# A nanobody interface on the UPF0434 protein MCOL_V222778

The target is MCOL_V222778, a UPF0434 protein from Mycobacteriales; the sequence used here may represent one domain of it. The binding site spans strands, loops and short helical stretches, and mixes many acidic side chains with arginines and some nonpolar surface. The binder is a nanobody, numbered sequentially along its chain rather than by an antibody scheme.

Target sequence: MIDDALLSILVCPDDRGPLVLVGSEWLYNPRLRRAYRIEDGIPVLLIDEARDVGEEEHARIMAEGRPADPR

Starting nanobody: EVQLVESGGGLVQAGGSLRLSCAASGRTDDEYLTGWFRQAPGKERTFVARIRWKYGRTYYADSVKGRFTISRDNAKNTVYLQMNSLKPEDTAIYYCAAQEGGGGLYEYDYWGQGTQVTVSS

Predicted starting complex, target first:
């Protein structure tokens, strides 16, 4: 699990801005609507591995602080 | 619109192998990844493996690492799950599912109807 200290250091590989932890598996860039997966506790901070996030999911993340449907 | 159809299931002895196929029709340009899940009798459905379409990066559940291999054939719109060294614990209905870009982070947008795999001791 990524703790708050580590989260404060991690930045988006594209815009170098802060990331928001979403659930246990995603680091989210709300400015570009891009998410980076965490696998075995390791963030996959690669632009080409980012998942685009749609407007509806973005709004849900920003309003609730969590994904629409955790697995 | 997008339809996923699994095939290749069956009865096999412990230690044996099977290859499952997940054929897609109506695939969109926005597919992000395809995953395999399984559901044993009386249990919840669990993750098995996934493959990213762009560069083919894979990820496996610990219980199948080293035994199962997920792969893709873009020309046939098909994802495969090669299952080796099968154990009775692998007995389940196996489902494929696909995520598209722009969807929910944890949601799979399309699901197949499943294929039965039975591993006898």
């Amino acid at each position: 699990m990524i703790d708050d200290a580590l989260l404060s250091i991690l930045v988006c590989p594209d815009d170098r801005g802060p990331l928001v932890l979403v659930g246990s598996e995603w680091l989210y860039n709300p400015r570009l609507r891009r998410a980076y997966r965490i696998e075995d506790g390791i963030p996959v901070l690669l632009i080409d591995e980012a998942r685009d996030v749609g407007e509806e999911e973005h709004a849900r993340i920003m309003a609730e602080g969590r994904p629409a449907d955790p697995r | 619109e997008v339809q996923l159809v699994e095939s290749g299931g069956g009865l096999v002895q412990a230690g044996g192998s099977l290859r499952l196929s997940c054929a897609a029709s109506g695939r969109t340009d926005d597919e992000y990844l395809t995953g395999w899940f399984r559901q044993a009798p009386g249990k919840e459905r669990t993750f098995v493996a996934r493959i990213r379409w762009k560069y083919g990066r894979t990820y496996y559940a610990d219980s199948v690492k080293g035994r199962f291999t997920i792969s893709r054939d873009n020309a046939k719109n098909t994802v495969y799950l090669q299952m080796n060294s099968l154990k009775p614990e692998d007995t389940a209905i196996y489902y494929c599912a696909a995520q598209e870009g722009g969807g929910g982070l944890y949601e799979y947008d399309y699901w197949g109807q499943g294929t039965q795999v039975t591993v006898s001791s």

All structures and binding effects described here are computed, and none has been measured. Each step makes one nanobody mutation in the running best, initially the starting design, and is judged against it.

## CDR3 and CDR2 against the target's strands and loops

The first step, Y106I in CDR3, is predicted to be damaging. The tyrosine hydrogen-bonds to the backbone of target V22, S24 and E25 and packs against E25, W26, P67 and P70. Isoleucine offers neither a ring nor a hydroxyl. The variant cannot be placed on the target with confidence, so here, as in similar cases, the explanation is inferred from the original contacts.

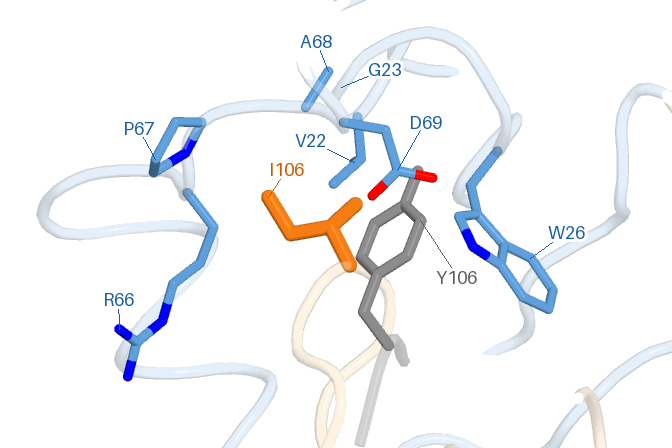
Y106I near target V22, G23, W26 and P67, with the old side chain gray, the new one orange and target residues blue. Here and below, any dashes link polar atoms that lie close in one sampled model; the text follows the consensus of the predictions, so the two can differ.

R50P, in CDR2, is predicted to destabilize the complex. The arginine lies against the like-charged target R37, but also forms a salt bridge with target E39. Proline removes that bridge and constrains the backbone, and either change could explain why no reliable pose emerges.

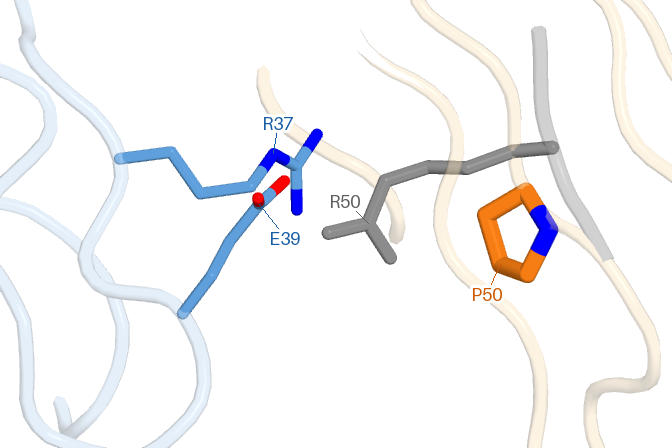
R50P, overlaid on the earlier pose, beside target R37 and E39.

A damaging effect is predicted for R57S, also in CDR2. This arginine pairs with target E39 and E49 while packing on V44 and E49. Serine is short and neutral, presumably unable to link these carboxylates, and the variant's placement is uncertain.

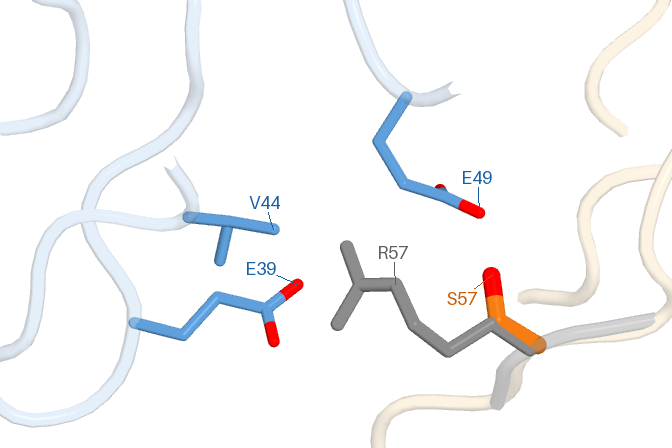
R57S, overlaid on the earlier pose, with target E39, V44 and E49.

## Around the target's R51

Q99D, in CDR3, is predicted to be damaging. The glutamine hydrogen-bonds to target R51 and packs against it. Aspartate might seem a natural partner for arginine, yet it yields no dependable pose, suggesting that glutamine's reach and amide geometry matter more than opposite charge.

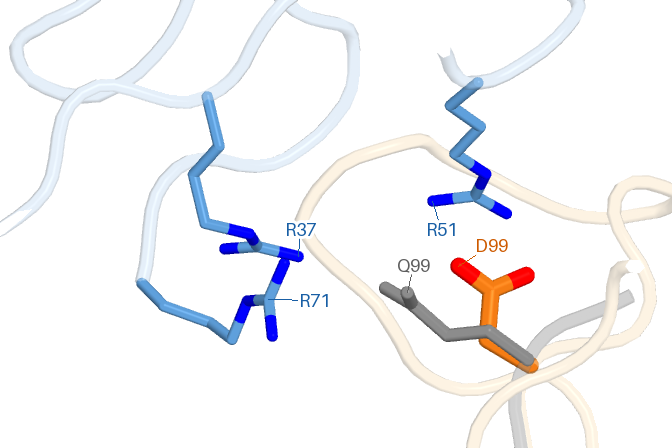
Q99D, overlaid on the earlier pose, near target R37, R51 and R71.

In CDR1, Y32N is expected to destabilize the complex. The tyrosine hydrogen-bonds to the backbone of target E49 and rests on A50 and R51. Asparagine remains polar but probably cannot cover the same surface or reach as far; its own contacts are unresolved.

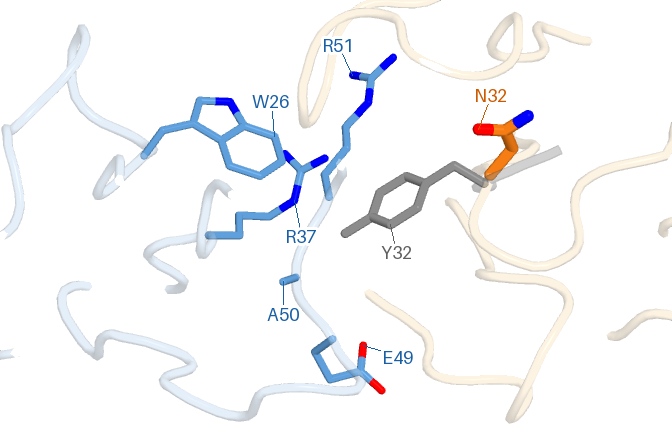
Y32N, overlaid on the earlier pose, beside target E49, A50 and R51.

The prediction for L105W, in CDR3, is damaging. The leucine packs on target W26 and A35, while its backbone hydrogen-bonds to target R51 and E57. No convincing complex is obtained with tryptophan, whose bulk may be too great for this nonpolar patch.

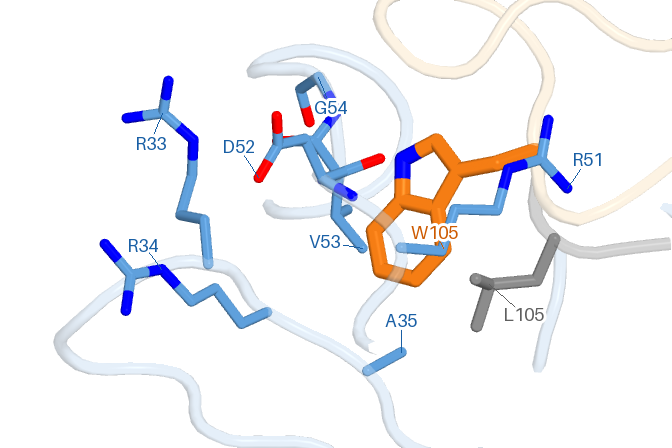
L105W, overlaid on the earlier pose, near target A35, R51, D52 and V53.

D109R, also in CDR3, is predicted to destabilize the complex. The aspartate only grazes target R51, so direct contacts explain little. Reversing its charge could introduce repulsion from that arginine, although the pose is too uncertain to confirm this.

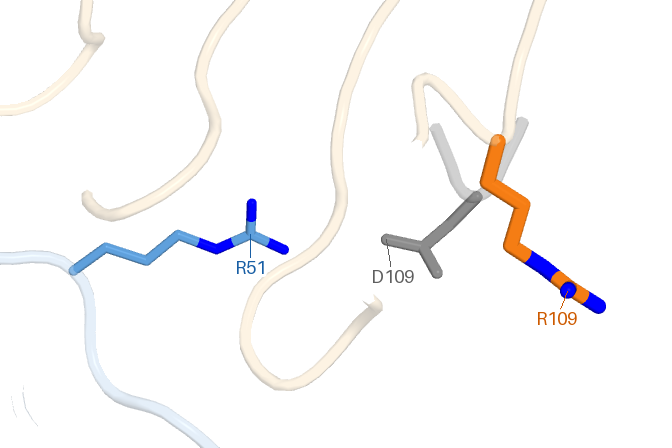
D109R beside target R51.

## Across the site, from the target's D40 to its W26

Y59F, in CDR2, is predicted to be tolerated, with essentially no change, and is not carried forward. Phenylalanine keeps the packing on target E39 and D40 but gives up the hydrogen bond to D40. Elsewhere, nanobody Y106 loses its bond to the backbone of target V22. The hydroxyl at position 59 therefore appears dispensable.

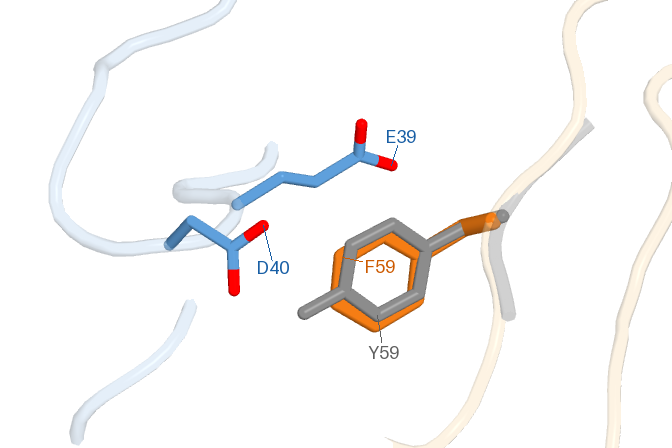
Y59F with target E39 and D40.

G102L, in CDR3, is predicted to be damaging. The glycine forms backbone-to-backbone hydrogen bonds with target D52 and G54. Such a close approach may leave little room for a side chain, or require glycine's flexibility, and the leucine variant has no well-defined pose.

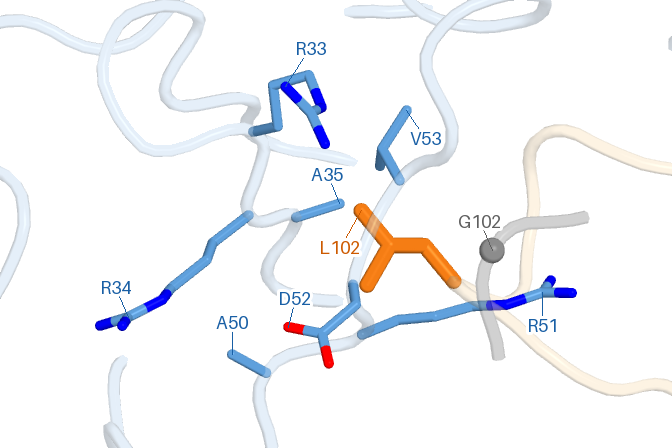
G102L, overlaid on the earlier pose, near target A35, R51, D52 and V53.

L33I, in CDR1, is predicted to destabilize the complex. The leucine makes only marginal contact with target R37, and the isoleucine variant cannot be positioned reliably. The contacts do not explain this result.

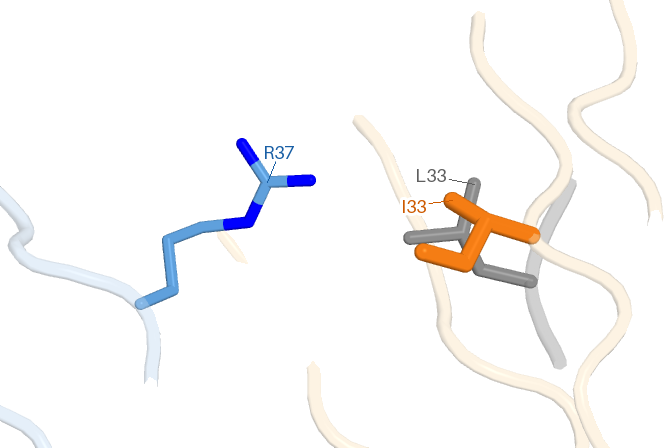
L33I near target R37.

For Y106L, the predicted effect is damaging. Leucine branches differently from isoleucine, but likewise leaves the binding mode uncertain. Nonpolar character alone seems insufficient to replace tyrosine's packing on target E25 and W26 and its bonds to the nearby backbone.

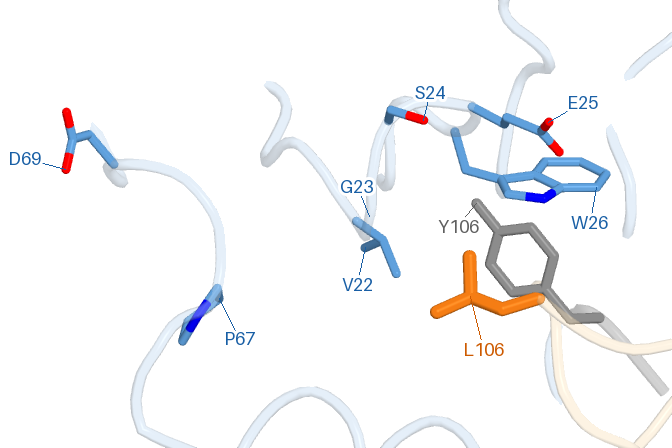
Y106L with target V22, S24, E25 and W26.

Y106H is also predicted to destabilize the complex. Histidine supplies an aromatic ring and hydrogen-bonding atoms, but is smaller than tyrosine and gives no trustworthy pose. Together, the substitutions suggest that the surface around target V22 to W26 needs tyrosine's combination of size and polar reach.

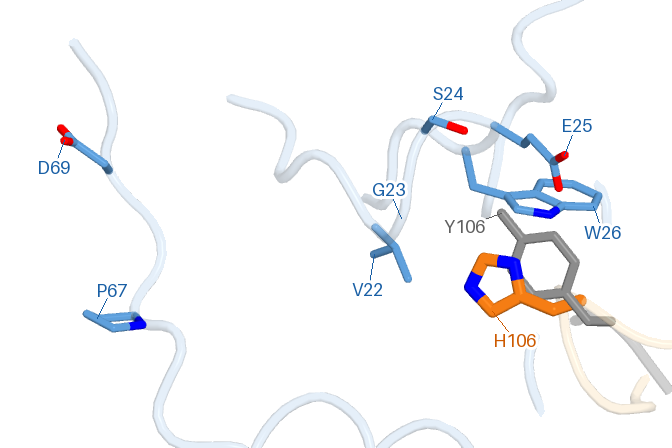
Y106H with target V22, S24, E25 and W26.

R57N is predicted to be damaging. Asparagine can donate hydrogen bonds, but like serine it lacks the length and charge with which arginine engages target E39 and E49. That shared deficit plausibly explains why neither variant settles into a clear pose.

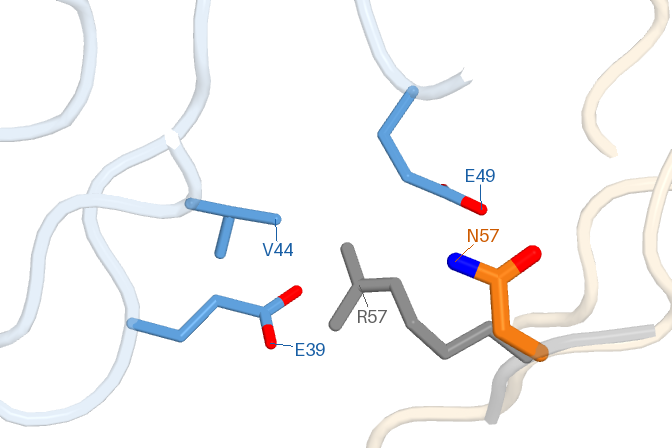
R57N, overlaid on the earlier pose, with target E39, V44 and E49.

Destabilization is predicted for Y59A. Alanine removes the ring that lies on target E39 and D40, along with the hydroxyl, and the placement becomes unreliable. Since phenylalanine is tolerated, the ring's packing is probably the important contribution.

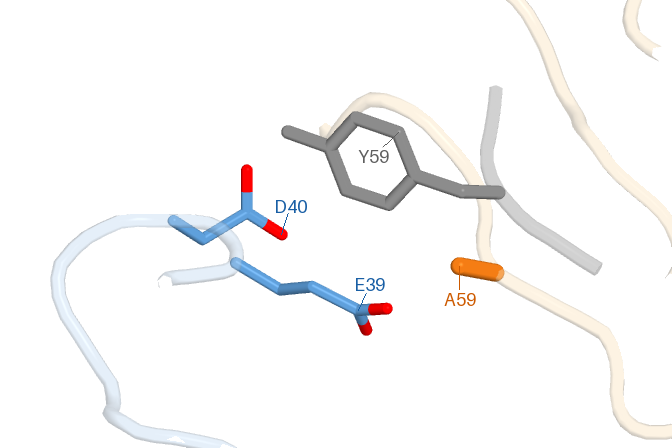
Y59A with target E39 and D40.

## CDR1 and the positions facing the target's D48 to D52

E31I, in CDR1, is predicted to be advantageous and becomes the running best. Neither residue makes a persistent target contact, although nanobody Y106 gains packing on target V22. Removing a negative charge may help against an acidic target, but the contacts offer no direct explanation.

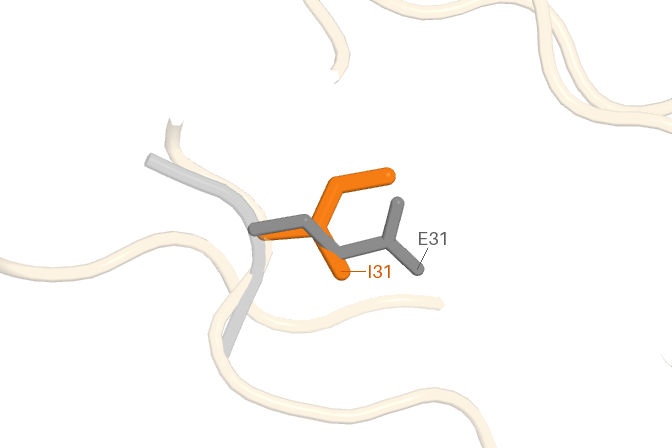
E31I, with no target residue close enough to be drawn.

E100L, in CDR3, is predicted to stabilize the complex and joins E31I in the running best. The glutamate hydrogen-bonds to target R51 through its backbone, whereas the leucine scarcely reaches that residue. Nanobody G103 gains a backbone bond to R51, and nanobody L105 exchanges its own for packing against it. The benefit may come from this loop adjustment or from shedding another negative charge.

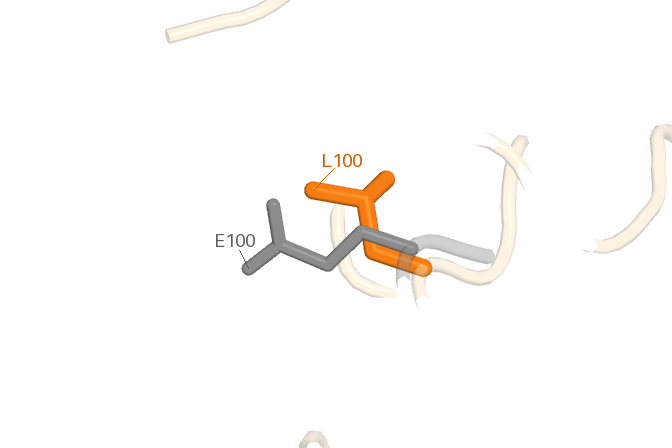
E100L, with no target residue near enough to be shown.

R52M, in CDR2, is predicted to be damaging. The arginine forms a salt bridge with target E49 and a hydrogen bond to the backbone of D48; methionine only brushes target R37 and E49. Nanobody K54 also loses its salt bridge with target D48. A long neutral side chain appears to be a poor substitute for positive charge here.

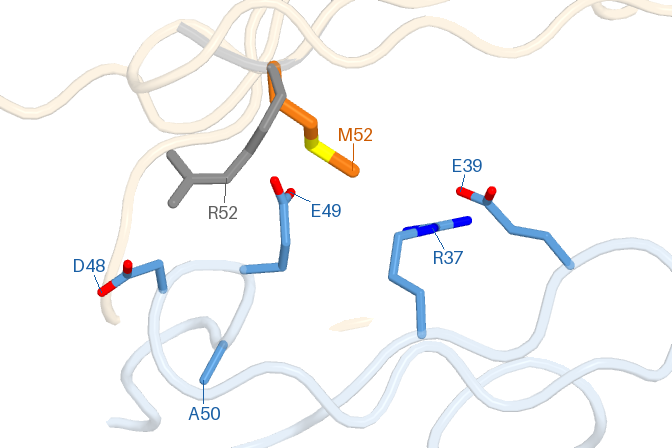
R52M near target R37, D48 and E49.

Q99Y is predicted to be severely damaging. It replaces the glutamine that packs on and hydrogen-bonds to target R51, and no credible pose remains. Tyrosine may crowd this position, whereas aspartate may fall short; both results point to a need for glutamine's particular fit.

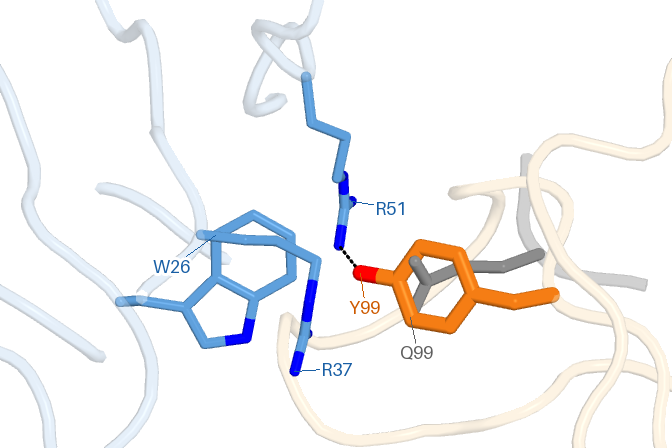
Q99Y near target W26, R37 and R51.

G101H, in CDR3, is predicted to be advantageous and is carried forward. The glycine hardly meets target R51 and D52, whereas histidine packs on both and hydrogen-bonds to the D52 backbone. Nanobody Y32 and R52 gain packing on target E49, and nanobody Q99 gains a hydrogen bond to target R37. These additions apparently outweigh the loss of the bond between nanobody G102 and target G54, and of the contacts that nanobody G103 and L105 had gained with target R51.

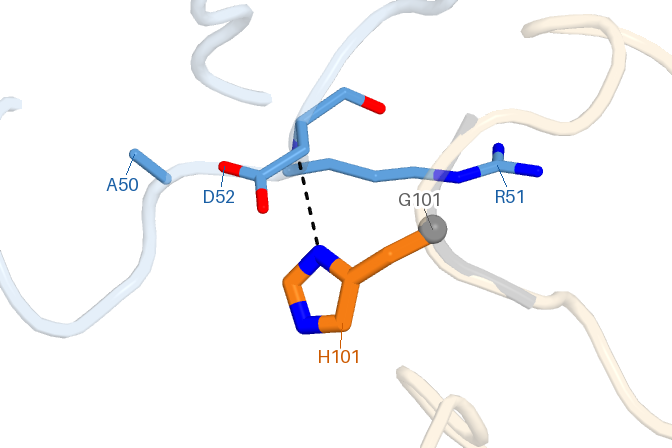
G101H with target A50, R51 and D52.

## The assembled interface

The best design overall combines E31I, E100L and G101H. It is predicted to bind far better than the starting nanobody, and its interface is modelled with confidence.

Final nanobody: EVQLVESGGGLVQAGGSLRLSCAASGRTDDIYLTGWFRQAPGKERTFVARIRWKYGRTYYADSVKGRFTISRDNAKNTVYLQMNSLKPEDTAIYYCAAQLHGGGLYEYDYWGQGTQVTVSS

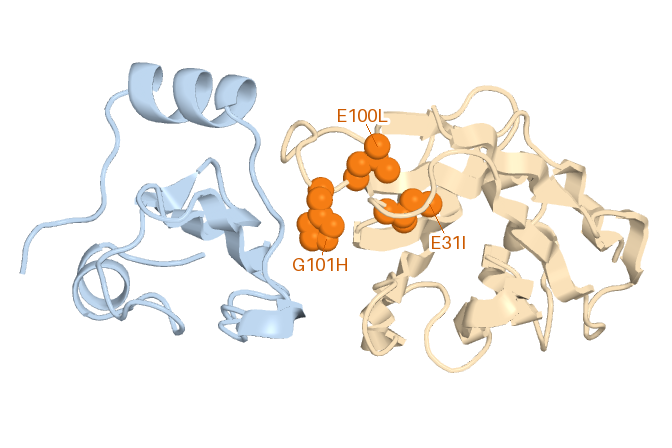
The final complex, with the target pale blue, the nanobody pale orange and side chains that differ from the start shown as orange spheres.

The predictions favor long, positively charged side chains against the target's acidic E39, D48 and E49, supplied by nanobody R50, R52 and R57. They also favor aromatic rings at nanobody positions 32, 59 and 106. Phenylalanine suffices at 59, whereas no tested replacement matches tyrosine at 32 or 106.

Around target R51 and D52, the preferred nanobody arrangement is glutamine at 99, histidine at 101, glycine at 102 and aspartate at 109, which forms a salt bridge with R51 in the final model. Leucine at 105 suits the patch at target W26 and A35. Nonpolar residues are favored over glutamate at nanobody positions 31 and 100, though apparently for indirect reasons.

The predictions argue against neutralizing the CDR2 arginines, shrinking the tyrosines to small or aliphatic residues, adding bulk at 99, 102 or 105, and placing positive charge at 109. Even conservative exchanges call for caution, since nanobody position 33 prefers leucine to isoleucine despite making little contact with the target.